Interviewer: What chemical problem does this site pose for a binder?

Designer: The target is a TrpR-like YerC/YecD protein from the Patescibacteria group, and the site mixes positively charged side chains with aromatic rings and exposed backbone. A binder has to cover the nonpolar surface while compensating polar groups for the water they lose. All structures and binding effects discussed here are model predictions, not experimental findings.

Interviewer: The target sequence is: MRHSHALDKKKCADLWQAVLSLKTKQECWNFFRDLCTLEEITAMADRWQAVKMINQNKPYRQIAKKIKMSSTTVARVAHWLNNGQGGYRLMLKRLNK

The starting minibinder, 71 residues long, is: QEEEEDNKEILARYSRVVENQKKKAREKYGDNLSQEEILLYLDEHPAEIDELFEKALEEYRAERAAKKAQQ

A model of the two together, with the target as the first chain:
């Protein structure tokens, strides 16, 4: 099972190189709109909004209601903020200096 | 304060479900799995984590309601 969905690190690194070259919000929008469906972008944006609200110590029930996401999804976002790879924490630090 | 404790308990219960699923991965594929291999296992079984957590959340909310009724 663990080999059937193996991550192709070279393809991902190539994608990250493209992402790192984006310079403006409009460039981000254009690239990700070509790459993703609107639903995929919206889901990512909702999770990022949830991260910010969790970092502000908002009650999870209020977060779920405001963003219209399940309580399970809010808990999952909180889990990865606190116990994940550090990506959310890094971005919060860079944007909320 | 009550809301902060609620958030902490909800987070702890979710994290416990995740840790139990990591243990299942090690039981199935061996103790020497890398972090990436464990994360792939979790990604392949996302509904199981969510279902287990929803049950844990229902139990927590029932426990909390019963505790408030005693106060």
């Amino acid at each position: 099972m663990r080999h059937s969905h193996a991550l192709d690190k070279k393809k991902c690194a190539d994608l990250w190189q493209a992402v790192l070259s984006l310079k403006t919000k409009q460039e981000c929008w254009n690239f990700f709109r070509d790459l993703c469906t609107l639903e995929e972008i919206t889901a990512m944006a909702d999770r990022w909004q949830a991260v910010k609200m969790i970092n502000q110590n908002k009650p999870y029930r209020q977060i779920a209601k405001k963003i219209k996401m399940s309580s399970t999804t809010v808990a999952r976002v909180a889990h990865w903020l606190n116990n994940g790879q550090g990506g959310y924490r890094l971005m919060l630090k860079r944007l909320n200096k | 304060q009550e809301e902060e404790e609620d958030n902490k308990e909800i987070l702890a219960r979710y994290s416990r479900v995740v840790e139990n699923q990591k243990k299942k991965a090690r039981e199935k594929y061996g103790d020497n799995l890398s972090q990436e291999e464990i994360l792939l296992y979790l990604d392949e079984h996302p509904a199981e984590i969510d279902e287990l957590f929803e049950k844990a959340l229902e139990e927590y909310r029932a426990e909390r309601a019963a505790k408030k009724a005693q106060q």

Each variant is compared with the parent sequence, meaning the best design so far. Does the binder's Asn7Ile variant bind less or more avidly?

Designer: Far less avidly, by prediction. Asn7, in the binder's first helix, hydrogen-bonds to the backbone of target Lys58 and Tyr60 and rests against Pro59 and Tyr60. Isoleucine's side chain cannot make those bonds, which may explain the drop, though the variant has no reliably modelled position on the target.

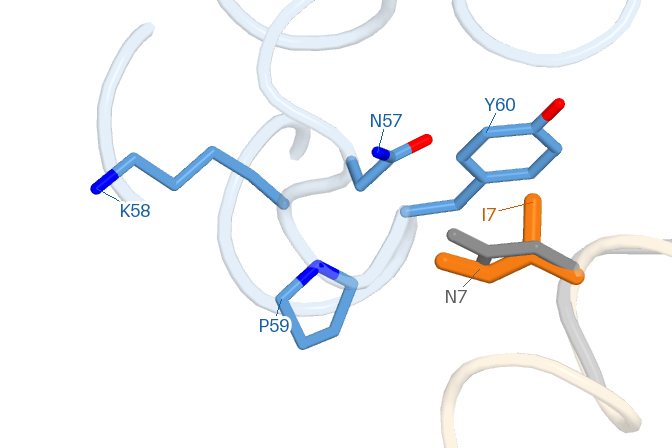
Asn7Ile is overlaid on the parent's pose near target Lys58, Pro59 and Tyr60, with the old side chain gray, the new one orange and target residues blue. Here and below, any dashes link polar atoms that lie close in one sampled model; a bond that most other predictions lack is treated as absent in the text.

Interviewer: Is Ser15Thr a gain or a loss for binding?

Designer: Seemingly neither; the prediction is a wash. Ser15, in the first helix, hydrogen-bonds to target His79 and Asn83. Threonine keeps the hydroxyl and both bonds, and its added packing against His79 brings no evident benefit. Serine stays.

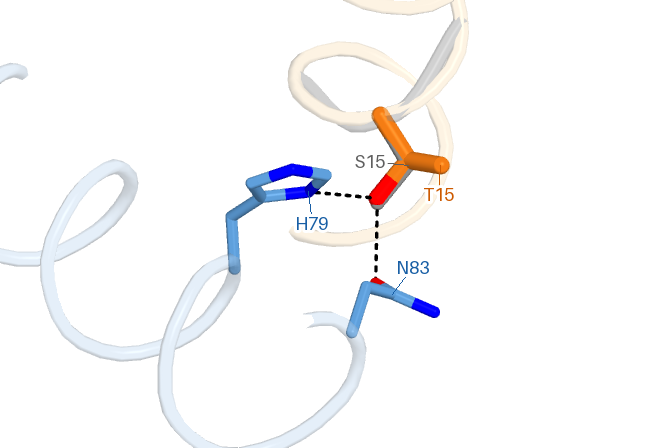
Ser15Thr is shown with target His79 and Asn83.

Interviewer: If we introduce Tyr14Gly, should we expect the binder to improve?

Designer: No, expect a steep decline. Tyr14 extends from the first helix across target Ala75, Arg76 and His79, whereas glycine holds no lasting contact. New contacts elsewhere, including binder Phe53 with target Arg76, do not compensate. Removing the ring probably leaves a gap, and glycine may also loosen the helix.

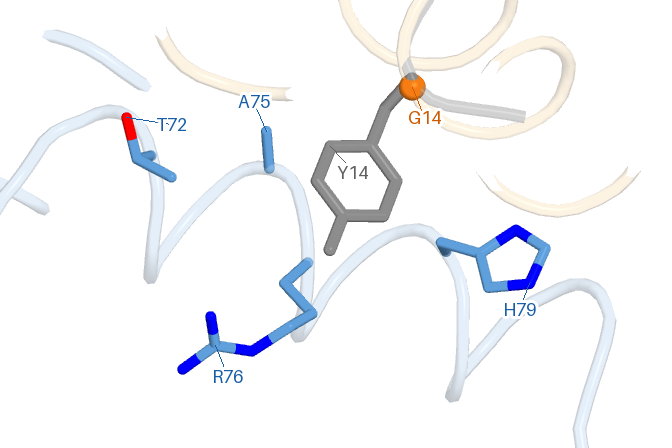
Tyr14Gly is shown with target Thr72, Ala75, Arg76 and His79.

Interviewer: Relative to the parent sequence, would Ser15Tyr raise or lower binding?

Designer: Lower it, according to the model. Tyrosine lies against target His79 and Asn83 but loses serine's hydrogen bonds to them, and the salt bridge from binder Asp6 to target Arg61 also goes. Since threonine is tolerated, the position seems to need its hydroxyl close to the backbone.

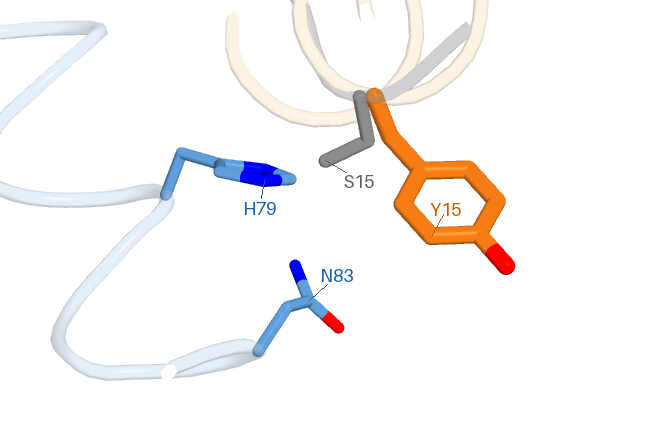
Ser15Tyr appears beside target His79 and Asn83.

Interviewer: Estimate whether Glu27Ala improves, impairs or maintains binding.

Designer: It likely maintains predicted binding. Neither side chain at this first-helix position keeps contact with the target, so the charge appears dispensable there. The parent sequence is unchanged.

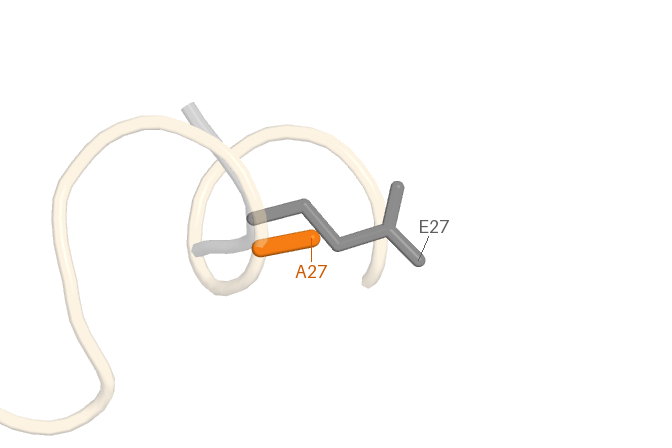
Glu27Ala is shown with no target residue near enough to draw.

Interviewer: Does the Glu36Asp variant bind less or more avidly?

Designer: About equally avidly, in the model. Glu36, in the binder's second helix, forms a salt bridge with target Lys9. Aspartate is one carbon shorter but keeps the bridge, perhaps because lysine is flexible enough to adjust. Glutamate stays.

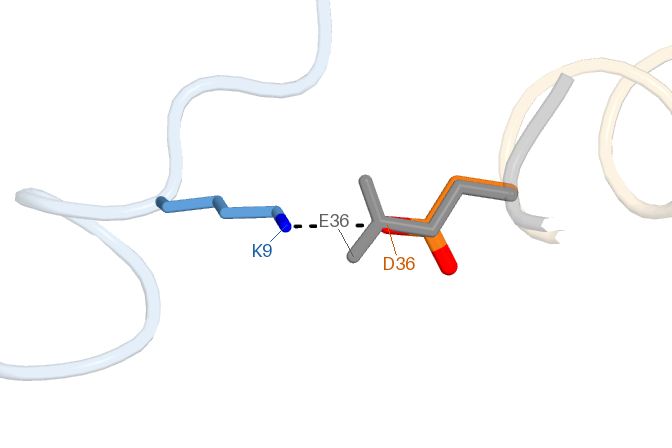
Glu36Asp appears beside target Lys9.

Interviewer: Is Leu11Gln a gain or a loss?

Designer: Seemingly a large loss in predicted binding. Leu11, in the first helix, nestles against target Ala78, His79 and Asn82. Glutamine trades that packing for hydrogen bonds to target Tyr60 and Asn82. An amide must shed water to enter an interface, and these bonds probably cannot repay both that cost and the lost nonpolar contact.

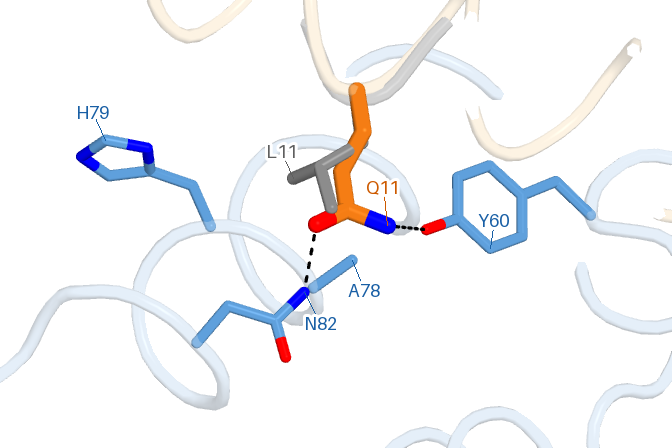
Leu11Gln is shown among target Tyr60, Ala78, His79 and Asn82.

Interviewer: With Leu11Met, should we expect improvement?

Designer: No, expect a decline. Methionine still meets target Ala78 and His79 but touches Tyr60 in place of Asn82, and binder Ser15 loses its hydrogen bond to target His79. Taken with the larger drop for glutamine, this suggests that both nonpolar character and leucine's branched shape matter.

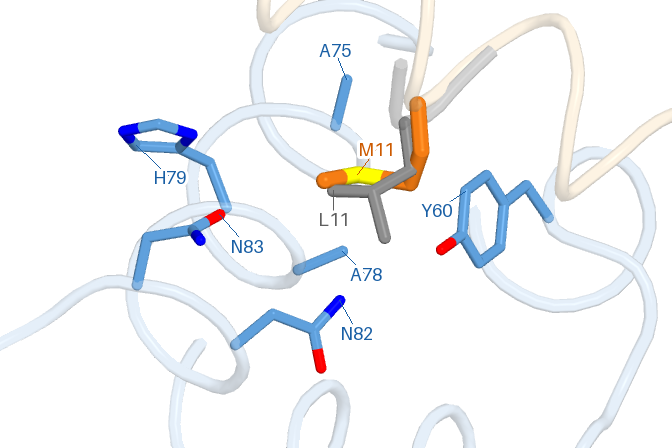
Leu11Met is shown among target Tyr60, Ala78, His79 and Asn82.

Interviewer: Would Asn32Asp raise or lower binding?

Designer: Neither; computed binding is essentially unchanged. The position lies in the binder's loop, and neither residue engages the target steadily, so the added charge presumably has no partner. Asparagine stays.

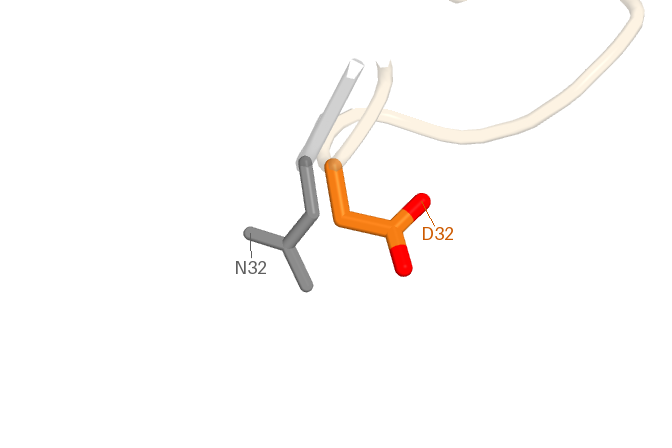
Asn32Asp is shown with no target residue within drawing range.

Interviewer: Estimate whether Pro46Gln improves, impairs or maintains binding.

Designer: It likely improves binding, by prediction, and this variant becomes the parent sequence. Pro46 has no stable contact with the target, and glutamine only grazes target Arg76, so the contacts explain little. Proline lacks the backbone hydrogen used in helical bonding, so replacing it may steady the second helix, which presents binder Asp50 and Phe53 to the target.

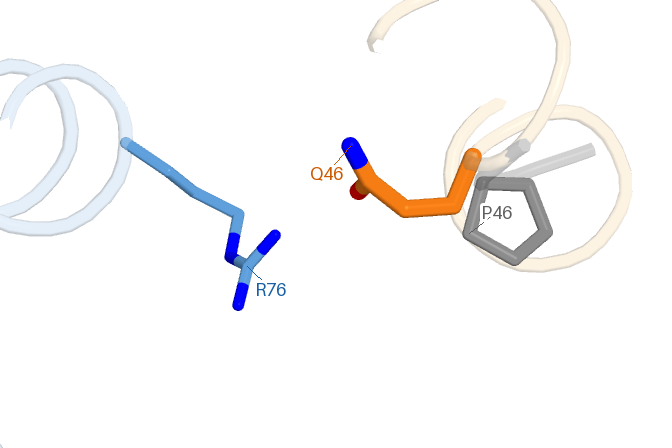
Pro46Gln appears near target Arg76.

Interviewer: Does Tyr14Met bind less or more avidly than this new parent sequence?

Designer: Far less avidly, the model predicts. Of tyrosine's partners, target Ala75, Arg76 and His79, methionine retains only Ala75. Binder Glu3 and Asn7 also lose their packing against target Pro59, although binder Glu5 gains a salt bridge to target Arg61. Methionine suits helices well, so the missing ring is the likelier problem shared with glycine.

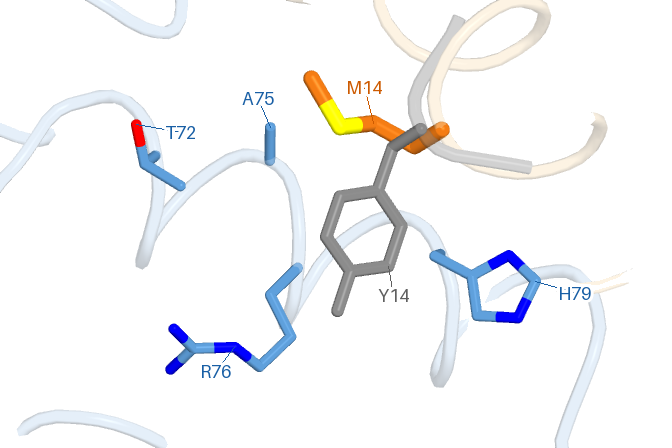
Tyr14Met is shown with target Thr72, Ala75, Arg76 and His79.

Interviewer: Is Leu40Ala a gain or a loss?

Designer: Seemingly a wash in the predictions. Leu40, in the second helix, just brushes target His5, and alanine has no steady partner. Binder Leu42 gains contact with target Trp80, while binder Glu36 loses its bridge to target Lys9. These shifts may cancel, or each may be minor. Leucine stays.

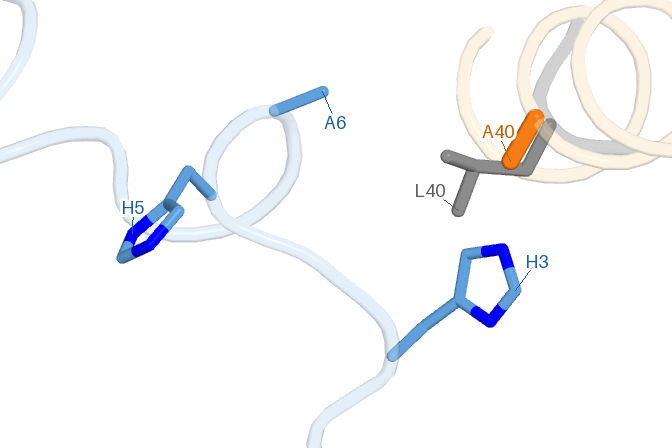
Leu40Ala appears near target His3, His5 and Ala6.

Interviewer: If we introduce Gln35Leu, should the binder improve?

Designer: No, expect no meaningful change. Either side chain at this second-helix position makes only glancing contact with target Gln85, so leucine probably finds little to bury. Binder Glu54 loses its hydrogen bond to target Thr72 without evident cost. Glutamine stays.

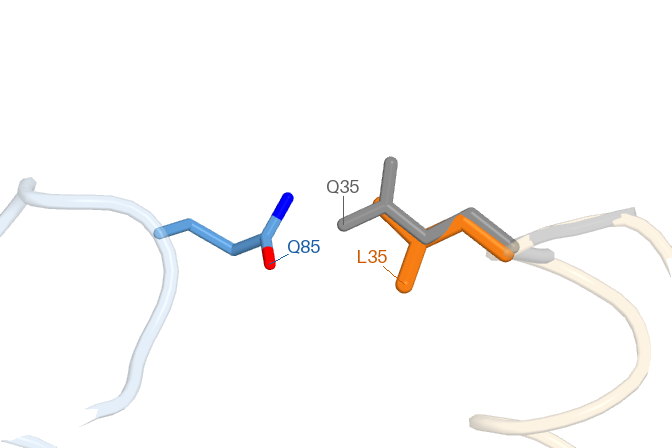
Gln35Leu appears beside target Gln85.

Interviewer: Would Arg61Asp in the binder raise or lower binding?

Designer: Raise it, the model indicates, and the replacement joins Gln46 in the parent sequence. Binder Arg61, in the second helix, lightly contacts target Ser71 and the target's own Arg61. Aspartate forms a salt bridge with that arginine, plausibly turning repulsion into attraction. Binder Ile10 also gains contact with target Arg61, although the contacts of binder Leu11 with target Asn82 and binder Glu54 with target Thr72 are lost.

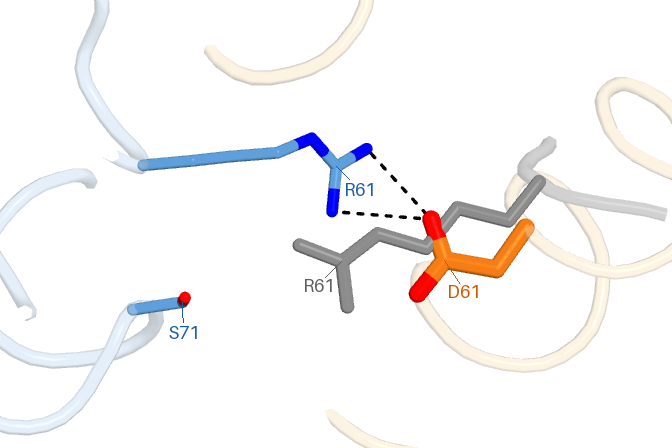
Binder Arg61Asp is shown with target Arg61 and Ser71.

Interviewer: Estimate whether Asn7His improves, impairs or maintains binding.

Designer: It likely impairs predicted binding severely. Histidine still leans on target Tyr60 but loses asparagine's backbone hydrogen bonds and its contact with target Pro59. Binder Asp6 and Ile10 also let go of target Arg61. Since both isoleucine and a polar ring fare badly, the size and bonding geometry of the small amide seem to be what counts.

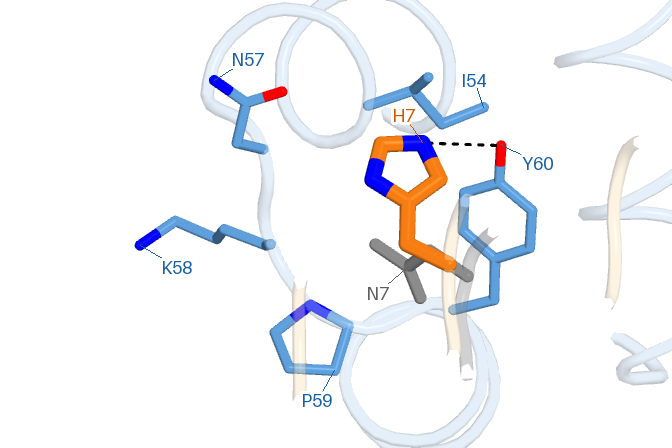
Asn7His is shown with target Asn57, Lys58, Pro59 and Tyr60.

Interviewer: Does the Glu36Ala variant bind less or more avidly?

Designer: About equally avidly, as computed. In the present parent sequence Glu36 only skims target Lys9, and alanine makes similarly faint contact with target His5. Together with the aspartate variant, this suggests the position contributes little. The replacement is not carried forward.

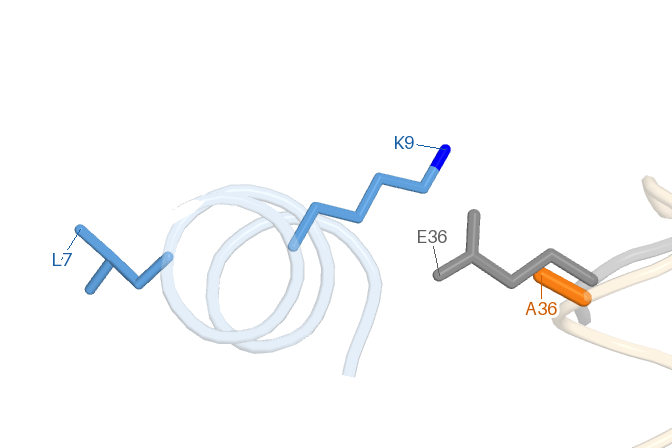
Glu36Ala appears near target Leu7 and Lys9.

Interviewer: Which design ranks best overall?

Designer: The one carrying Pro46Gln and Arg61Asp. Its predicted binding is far better than that of the start, and its interface is modelled with confidence. Its sequence is: QEEEEDNKEILARYSRVVENQKKKAREKYGDNLSQEEILLYLDEHQAEIDELFEKALEEYDAERAAKKAQQ

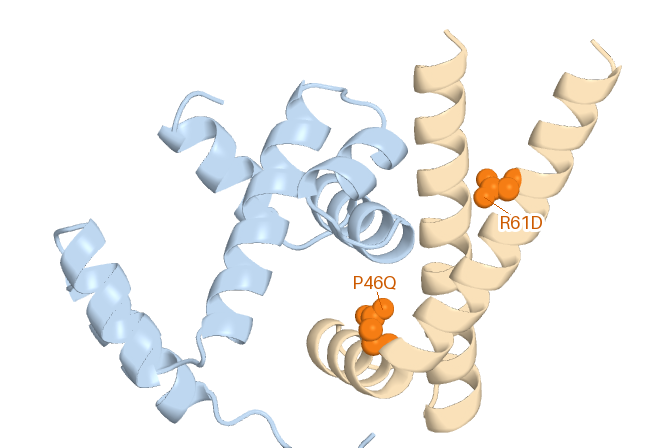
The whole final complex shows the target in pale blue and the binder in pale orange, with side chains that differ from the start as orange spheres.

Interviewer: What does this target want from a binder?

Designer: The predictions favor three anchors on the binder's first helix. Position 7 suits asparagine, whose amide bonds to the backbone of target Lys58 and Tyr60. Position 11 suits branched, nonpolar leucine against target Ala78 and His79. Position 14 suits tyrosine's broad ring across target Ala75, Arg76 and His79. Beside them, position 15 favors a small hydroxyl side chain, serine or threonine, within reach of target His79.

On the second helix, they favor glutamine over proline at 46 and aspartate at 61, facing target Arg61. Binder Asp50 pairs with target Arg76, binder Phe53 covers target Thr72 and Ala75, and binder Leu39 and Leu42 meet target Trp80, although no variant tests those positions. Binder positions 27, 32, 35, 36 and 40 tolerate the replacements tried.

The predictions argue against removing the ring at 14, crowding position 15, swapping the amide at 7, or trading fitted packing at 11 for hydrogen bonds. They also disfavor proline in the middle of the second helix and a positive side chain at binder position 61.